The surface this binder covered on SulA, a cell division inhibitor from Pseudoalteromonas, was a patch of largely hydrophobic strand residues, bordered by helices and loops carrying aromatic, polar and basic side chains.

Target sequence: MLQAQHLSTPHTQQSDERATNKLSVINVQDDIQETMALIEILQKHTCENKWTLLLAPDAVPSKSLLESLSIDHSKLLIIRKRHLINIEYVVTSALKNGNFGAVISWTNMLDEVTLSGLAANQNQFNGYFYHFSASKGITANINIC

The starting design was a helical minibinder of 71 residues: MRSVEELVEILAEKLAAGEMDEEFKEAVEELSEDYTPSEIANLMLDAQEDDDGSGVIYVFMLLDYIAENFQ

Co-folded model of the target and the binder:
């Protein structure tokens, strides 16, 4: 699968250290790799009988494609950008809630300081956080440009 | 019967008041005949002309209610 960065070791292993593997920063090189990574996440969580929260996604696969992949789209909640006034609160609240298995973000509103803060508190999460970095475009990490 | 717009308004008012009573339950049940919980949530969000951040809070309250009472 593509480059997926945990704020710990680079791997796809389950969260053996129950606090340190619940946050992933995903770096992809193009939209195809992004879609494949999204599908993999959705397939991982589709049988948990929990919500999957999609925050301001760039693109979401069609319902027919999701059905063909056996992904339960009735458990997907998409929140558009205009409703994400306090995105850190939204992410934290959903992850602590217990009814959300996964929270997936596509926004540049999560800077490195915020991501570090979320990672430091991931032992309090009941769900998994996946953040698609904007580095596939111009400047997600700002370290290169 | 009751329109989608009327039902969504009942949900929003009850959630804002913290009063998820029998009228709230009936409104959820009526909407659920035609909409999934995530579709109901988006109907509520779409009904907010200017969202100050409270829309997501009410959606989470709705989804918690549904998880506890319908599943």

All structures and binding changes here were computed predictions, not experimental observations. Each round changed the best binder so far, which I'll call the parent.

Round 1 changed I to M at position 57 and A to K at position 67, both in helix 4. I57 had rested against target Y89, while A67 only grazed target N99. Together, the changes improved predicted binding, and both were kept. M57 stayed on Y89, and K67 hydrogen bonded to N99, although binder F60 lost touch with target V90. The longer reach of lysine may have helped, but neither change was tested alone.

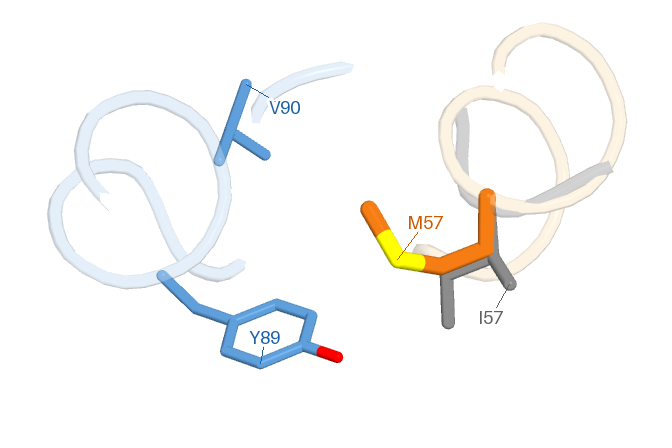
I to M at position 57, with the old side chain in gray, the new one in orange, and target Y89 and V90 in blue. Each close-up shows one of several predicted models, with close polar atoms joined by dashes; the text counts only contacts that most of the models share.

Round 2 paired G to R at loop position 53 with L to D at position 63 in helix 4. G53 had brushed target I85, and L63 had lain against target W51 and F100. Predicted recognition of the target was far poorer than in the parent, which stayed. No reliable bound structure emerged. A carboxylate beside aromatic rings would plausibly be costly to bury, though the arginine could also have contributed.

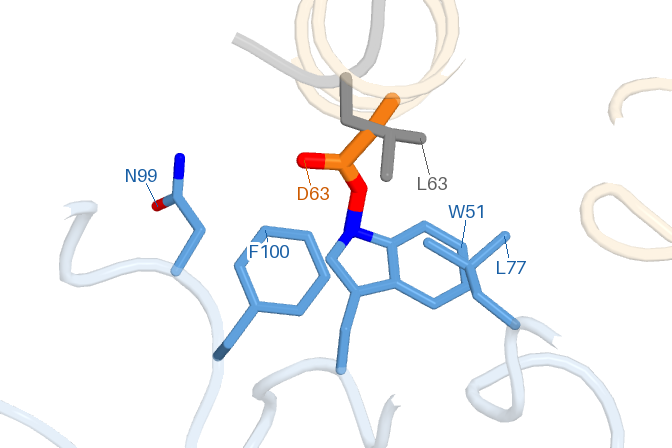
L to D at position 63, with target W51, L77, N99 and F100.

Round 3 changed S to T at position 38 in helix 3, where serine had hydrogen bonded to target W51 and the backbone of target S74 and L76. The effect on modelled binding was favorable, and T38 was carried forward. Threonine kept both backbone bonds and nestled against target W51, K75, L76 and L77. Its extra methyl group probably added packing while the hydroxyl went on serving the backbone. Binder K67 also moved its hydrogen bond to the backbone of target N49.

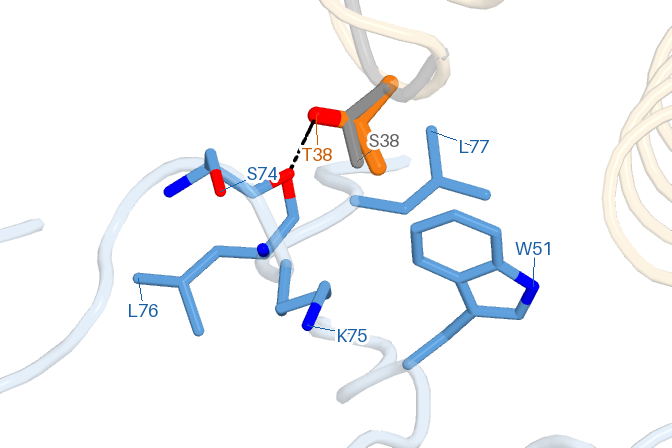
S to T at position 38, with target W51 and S74 through L77.

Round 4 changed K to R at position 25, a helix 2 site with no lasting target contact. Against the parent, its predicted binding was judged about equivalent, and the change was not kept. Arginine made no steady contact either, as one might expect of a conservative swap away from the interface.

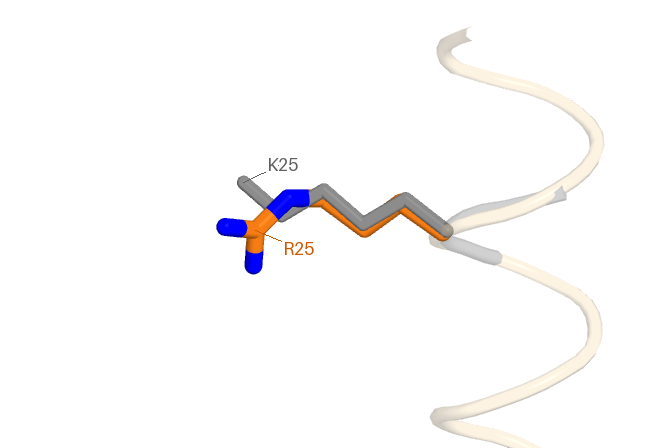
K to R at position 25, with no target residue near enough to draw.

Round 5 combined E to L at position 39 in helix 3 with D to T at loop position 51. E39 had formed a salt bridge with target K63, and D51 had touched and hydrogen bonded to target H83. Predicted binding roughly held, and the parent stayed. Neither new residue engaged the target, but binder D46 picked up a salt bridge to target R82 and a hydrogen bond to H83, which may have offset the losses.

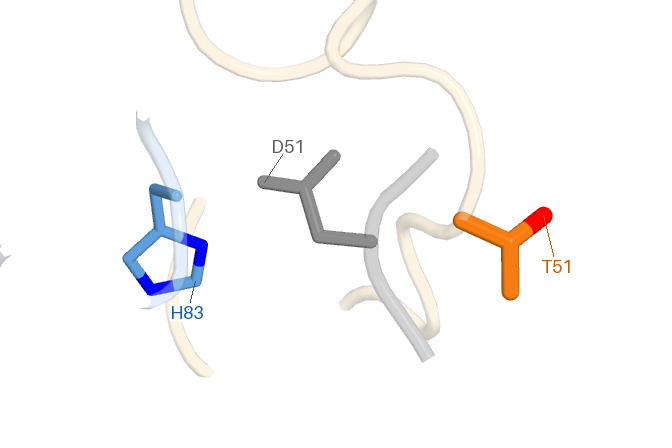
D to T at position 51, with target H83.

Round 6 changed L to K at position 63, where the leucine had leaned on target W51. In this variant, computed recognition was far poorer than in the parent, so leucine remained. The binder could not be placed with confidence. With this change isolated, and aspartate having featured in a similar result, the likely reading was that this aromatic patch disfavored charge of either sign.

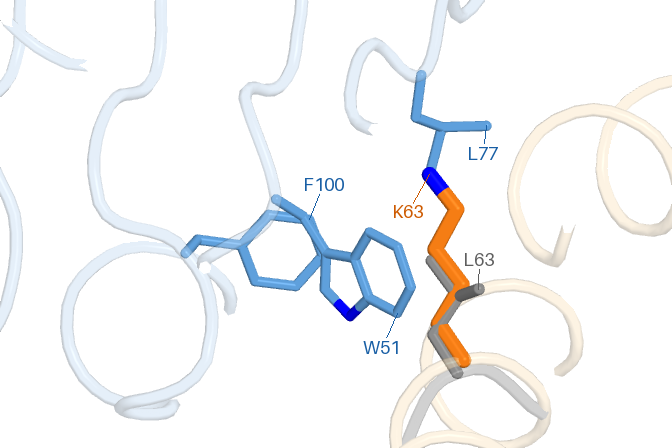
L to K at position 63, with target W51, L77 and F100.

Round 7 changed D to V at position 50, a loop residue without a stable partner on the target. The effect on predicted binding was essentially neutral, and the parent was retained. Valine found no partner either, so its hydrophobic surface presumably had nothing to bury against.

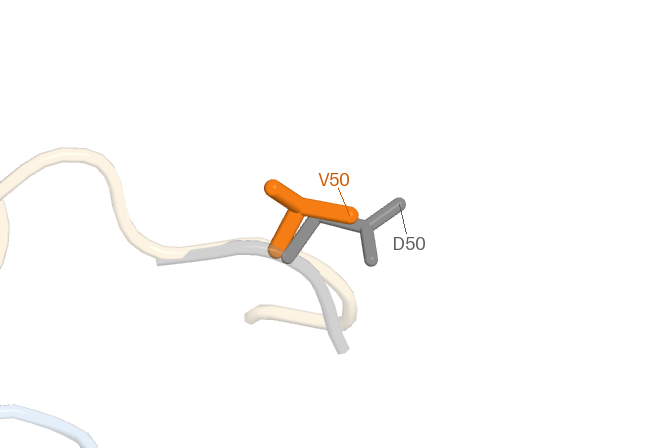
D to V at position 50, with no target residue within drawing range.

Round 8 changed N to E at position 42 and D to E at position 46, both in helix 3. N42 had only skimmed target L77 and I78, and D46 had scarcely reached target R82. Modelled binding was judged better, and this variant became the parent. E42 lay along L77 and I78 and hydrogen bonded to the I78 backbone. E46 made a salt bridge and a backbone hydrogen bond with R82, plus a hydrogen bond to target H83, while binder L45 gained contact with target I79. The longer side chains seemed to close small gaps, though their contributions could not be separated.

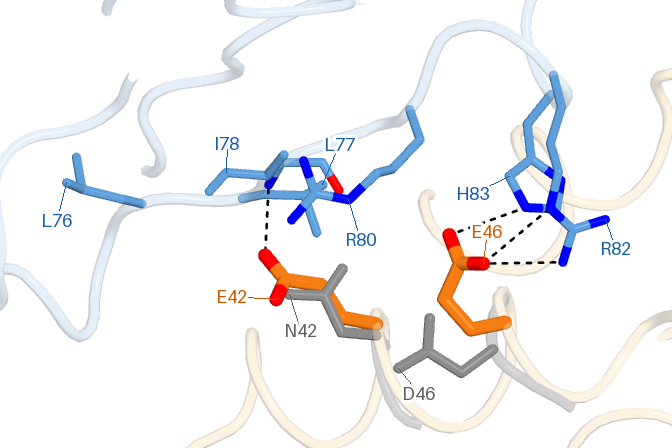
N to E at position 42 and D to E at position 46, with target L77, I78, R82 and H83 among the residues drawn.

Round 9 changed V to F at position 59 in helix 4, where valine had sat against target L77. Predicted binding worsened, and valine stayed. The ring reached target L53 and I79 as well as L77, but binder T36 and P37 lost their contacts with target S74 and W51, and T38 lost its bond to the target L76 backbone. The extra bulk probably levered the start of helix 3 away.

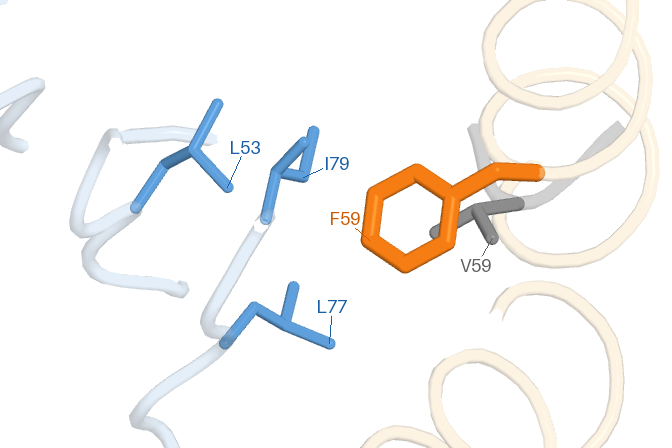
V to F at position 59, with target L53, L77 and I79.

Round 10 reversed two charges, D to K at position 51 and K to E at position 67. D51 had engaged target H83, and K67 the backbone of target N49. Recognition was predicted to be poorer than in the parent, and both changes were dropped. E67 touched target W51 and formed a salt bridge with target K75, but K51 had no steady contact, and binder E46 and Q48 lost their backbone bonds to target R82. A lysine near that basic residue may have been unwelcome, although either change could have been responsible.

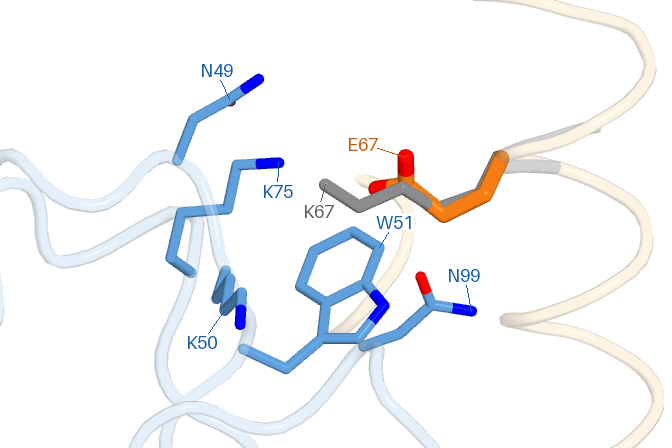
K to E at position 67, with target N49, K50, W51, K75 and N99.

Round 11 changed Q to E at loop position 48 and L to I at position 63. Q48 had made a backbone hydrogen bond to target R82, and L63 had contacted target W51. The computed effect on binding was detrimental, so the parent stood. E48 kept the backbone bond, and I63 touched target W51, N99 and F100, yet binder T38, E42 and E46 each lost an interaction. Isoleucine's branching near the backbone might have shifted the fit, but the added charge could not be ruled out.

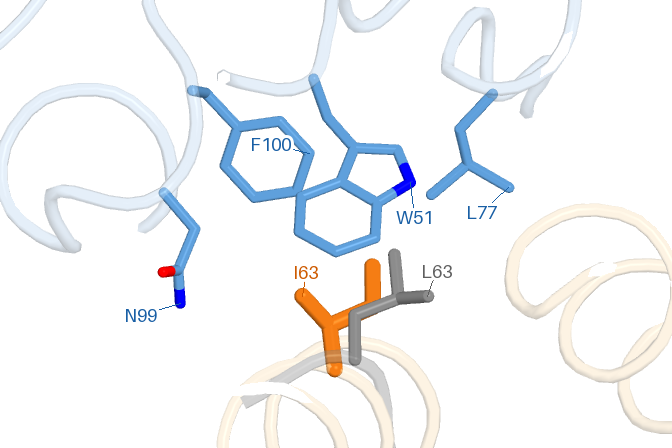
L to I at position 63, with target W51, L77, N99 and F100.

Round 12 changed L to Q at position 45 in helix 3 and M to V at position 57. L45 had covered target I79 and H83, and M57 had met target Y89. Predicted binding was judged worse than the parent's, and neither change was kept. Both new residues retained those partners, and Q45 added hydrogen bonds, including to the backbone of target I78 and R80. However, binder E42 no longer lay against target L77 and I78. The new bonds may not have repaid the cost of burying an amide, and valine generally suits helices less well than methionine.

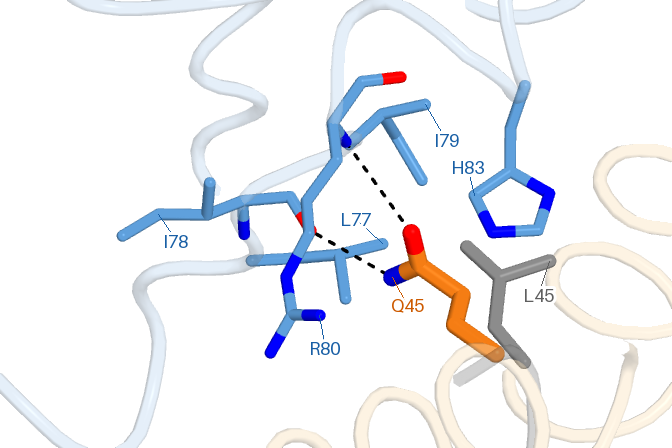
L to Q at position 45, with target L77 through R80 and H83.

Round 13 changed G to L at position 53, where the loop glycine had lightly touched target H83 and I85. Binding weakened in the prediction, and glycine was retained. The leucine reached target Y89 and nearby loop residues gained contacts, but binder E46 lost its hydrogen bonds to target R82 and H83. The loop may have needed glycine's small size or flexibility, which would also fit round 2.

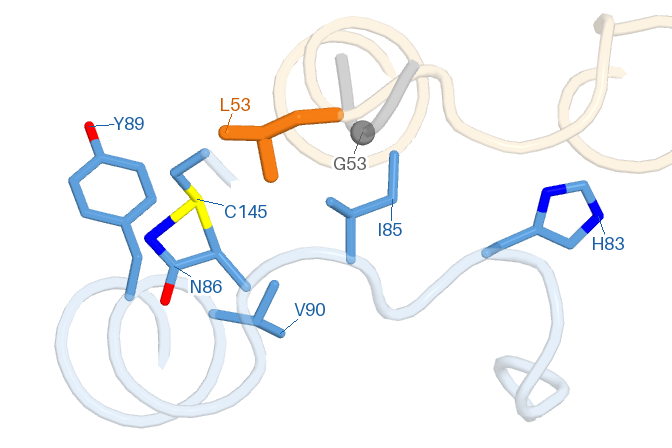
G to L at position 53, with target residues including H83, I85 and Y89.

Round 14 changed T to N at position 38 and L to A at position 63. T38 had gripped the target's S74 to L77 stretch, and both residues had touched target W51. Modelled recognition was about equal to that of the parent, which remained in place. N38 took over the bond to the target I78 backbone from binder E42. A63 still touched W51 and made a backbone hydrogen bond to it, and binder I66 joined in against the ring. This rearrangement apparently made up for the smaller side chain.

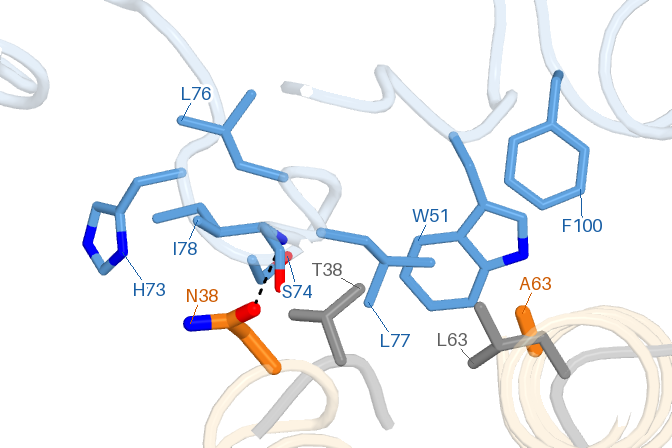
T to N at position 38 and L to A at position 63, with target residues including W51, L77 and I78.

Round 15 again changed T to N at position 38, now with Q to R at position 48. T38 had bonded to the backbone of target S74 and L76, and Q48 to target R82. The effect on expected binding was detrimental, and the parent was kept. N38 bonded to the backbone of target H73 and L76, and R48 preserved its backbone bond, but binder E46 lost its hydrogen bonds to R82 and target H83. Repulsion between the arginines was one possible cause, and the loss of threonine's fit another.

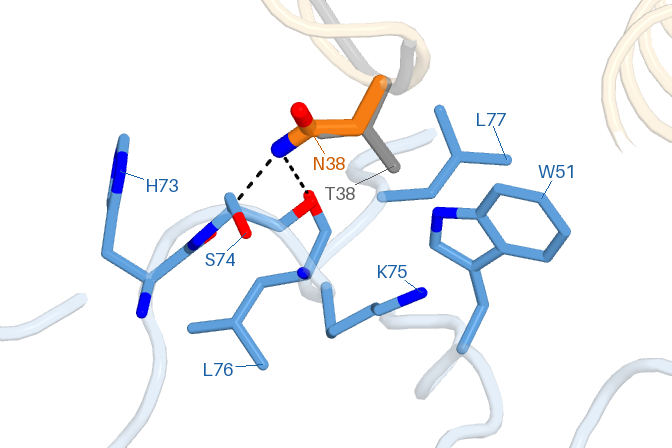
T to N at position 38, with target W51 and H73 through L77.

Round 16 changed F to H at position 60 in helix 4, where the phenyl ring had sat among target L53, S93, A94 and F100. Compared with the parent, predicted binding was judged far worse, and the change was discarded. There was no trustworthy complex to inspect, but a smaller, more polar ring was probably a poor match for this mostly hydrophobic pocket.

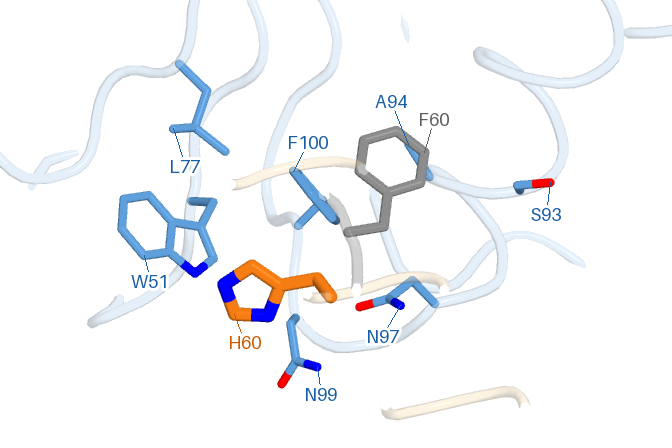
F to H at position 60, with target residues including S93, A94 and F100.

The best design overall came from round 8 and carried T38, E42, E46, M57 and K67. Its predicted binding was far better than the starting design's, and its interface was modelled with confidence.

Final sequence: MRSVEELVEILAEKLAAGEMDEEFKEAVEELSEDYTPTEIAELMLEAQEDDDGSGVMYVFMLLDYIKENFQ

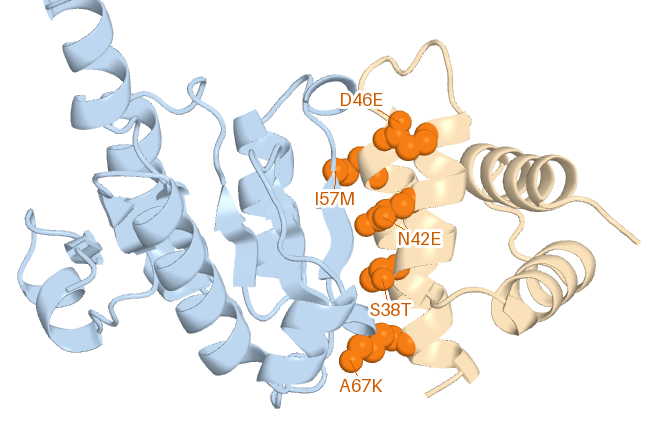
The whole final complex, with the target in pale blue, the binder in pale orange, and side chains that differ from the start as orange spheres.

For this target, the predictions favored a nonpolar face on helix 4, with phenylalanine at position 60 in the pocket by target L53 and F100, a compact valine at 59 and an uncharged residue at 63 against target W51. Leucine served there, and alanine was tolerated alongside N38. On helix 3, they favored threonine at 38 for both packing and backbone hydrogen bonds, and the glutamate pair at 42 and 46 to reach target I78, R82 and H83. M57 and K67 were favored as a pair, while L45 and the loop's G53 looked worth keeping.

The predictions argued most strongly against charge at binder position 63 and histidine at 60, and also against bulk at 53 or 59. Less certainly, they disfavored positive charge at 48 or 51, near target R82 and H83. New local contacts tended not to pay when helix 3 gave up its own in exchange.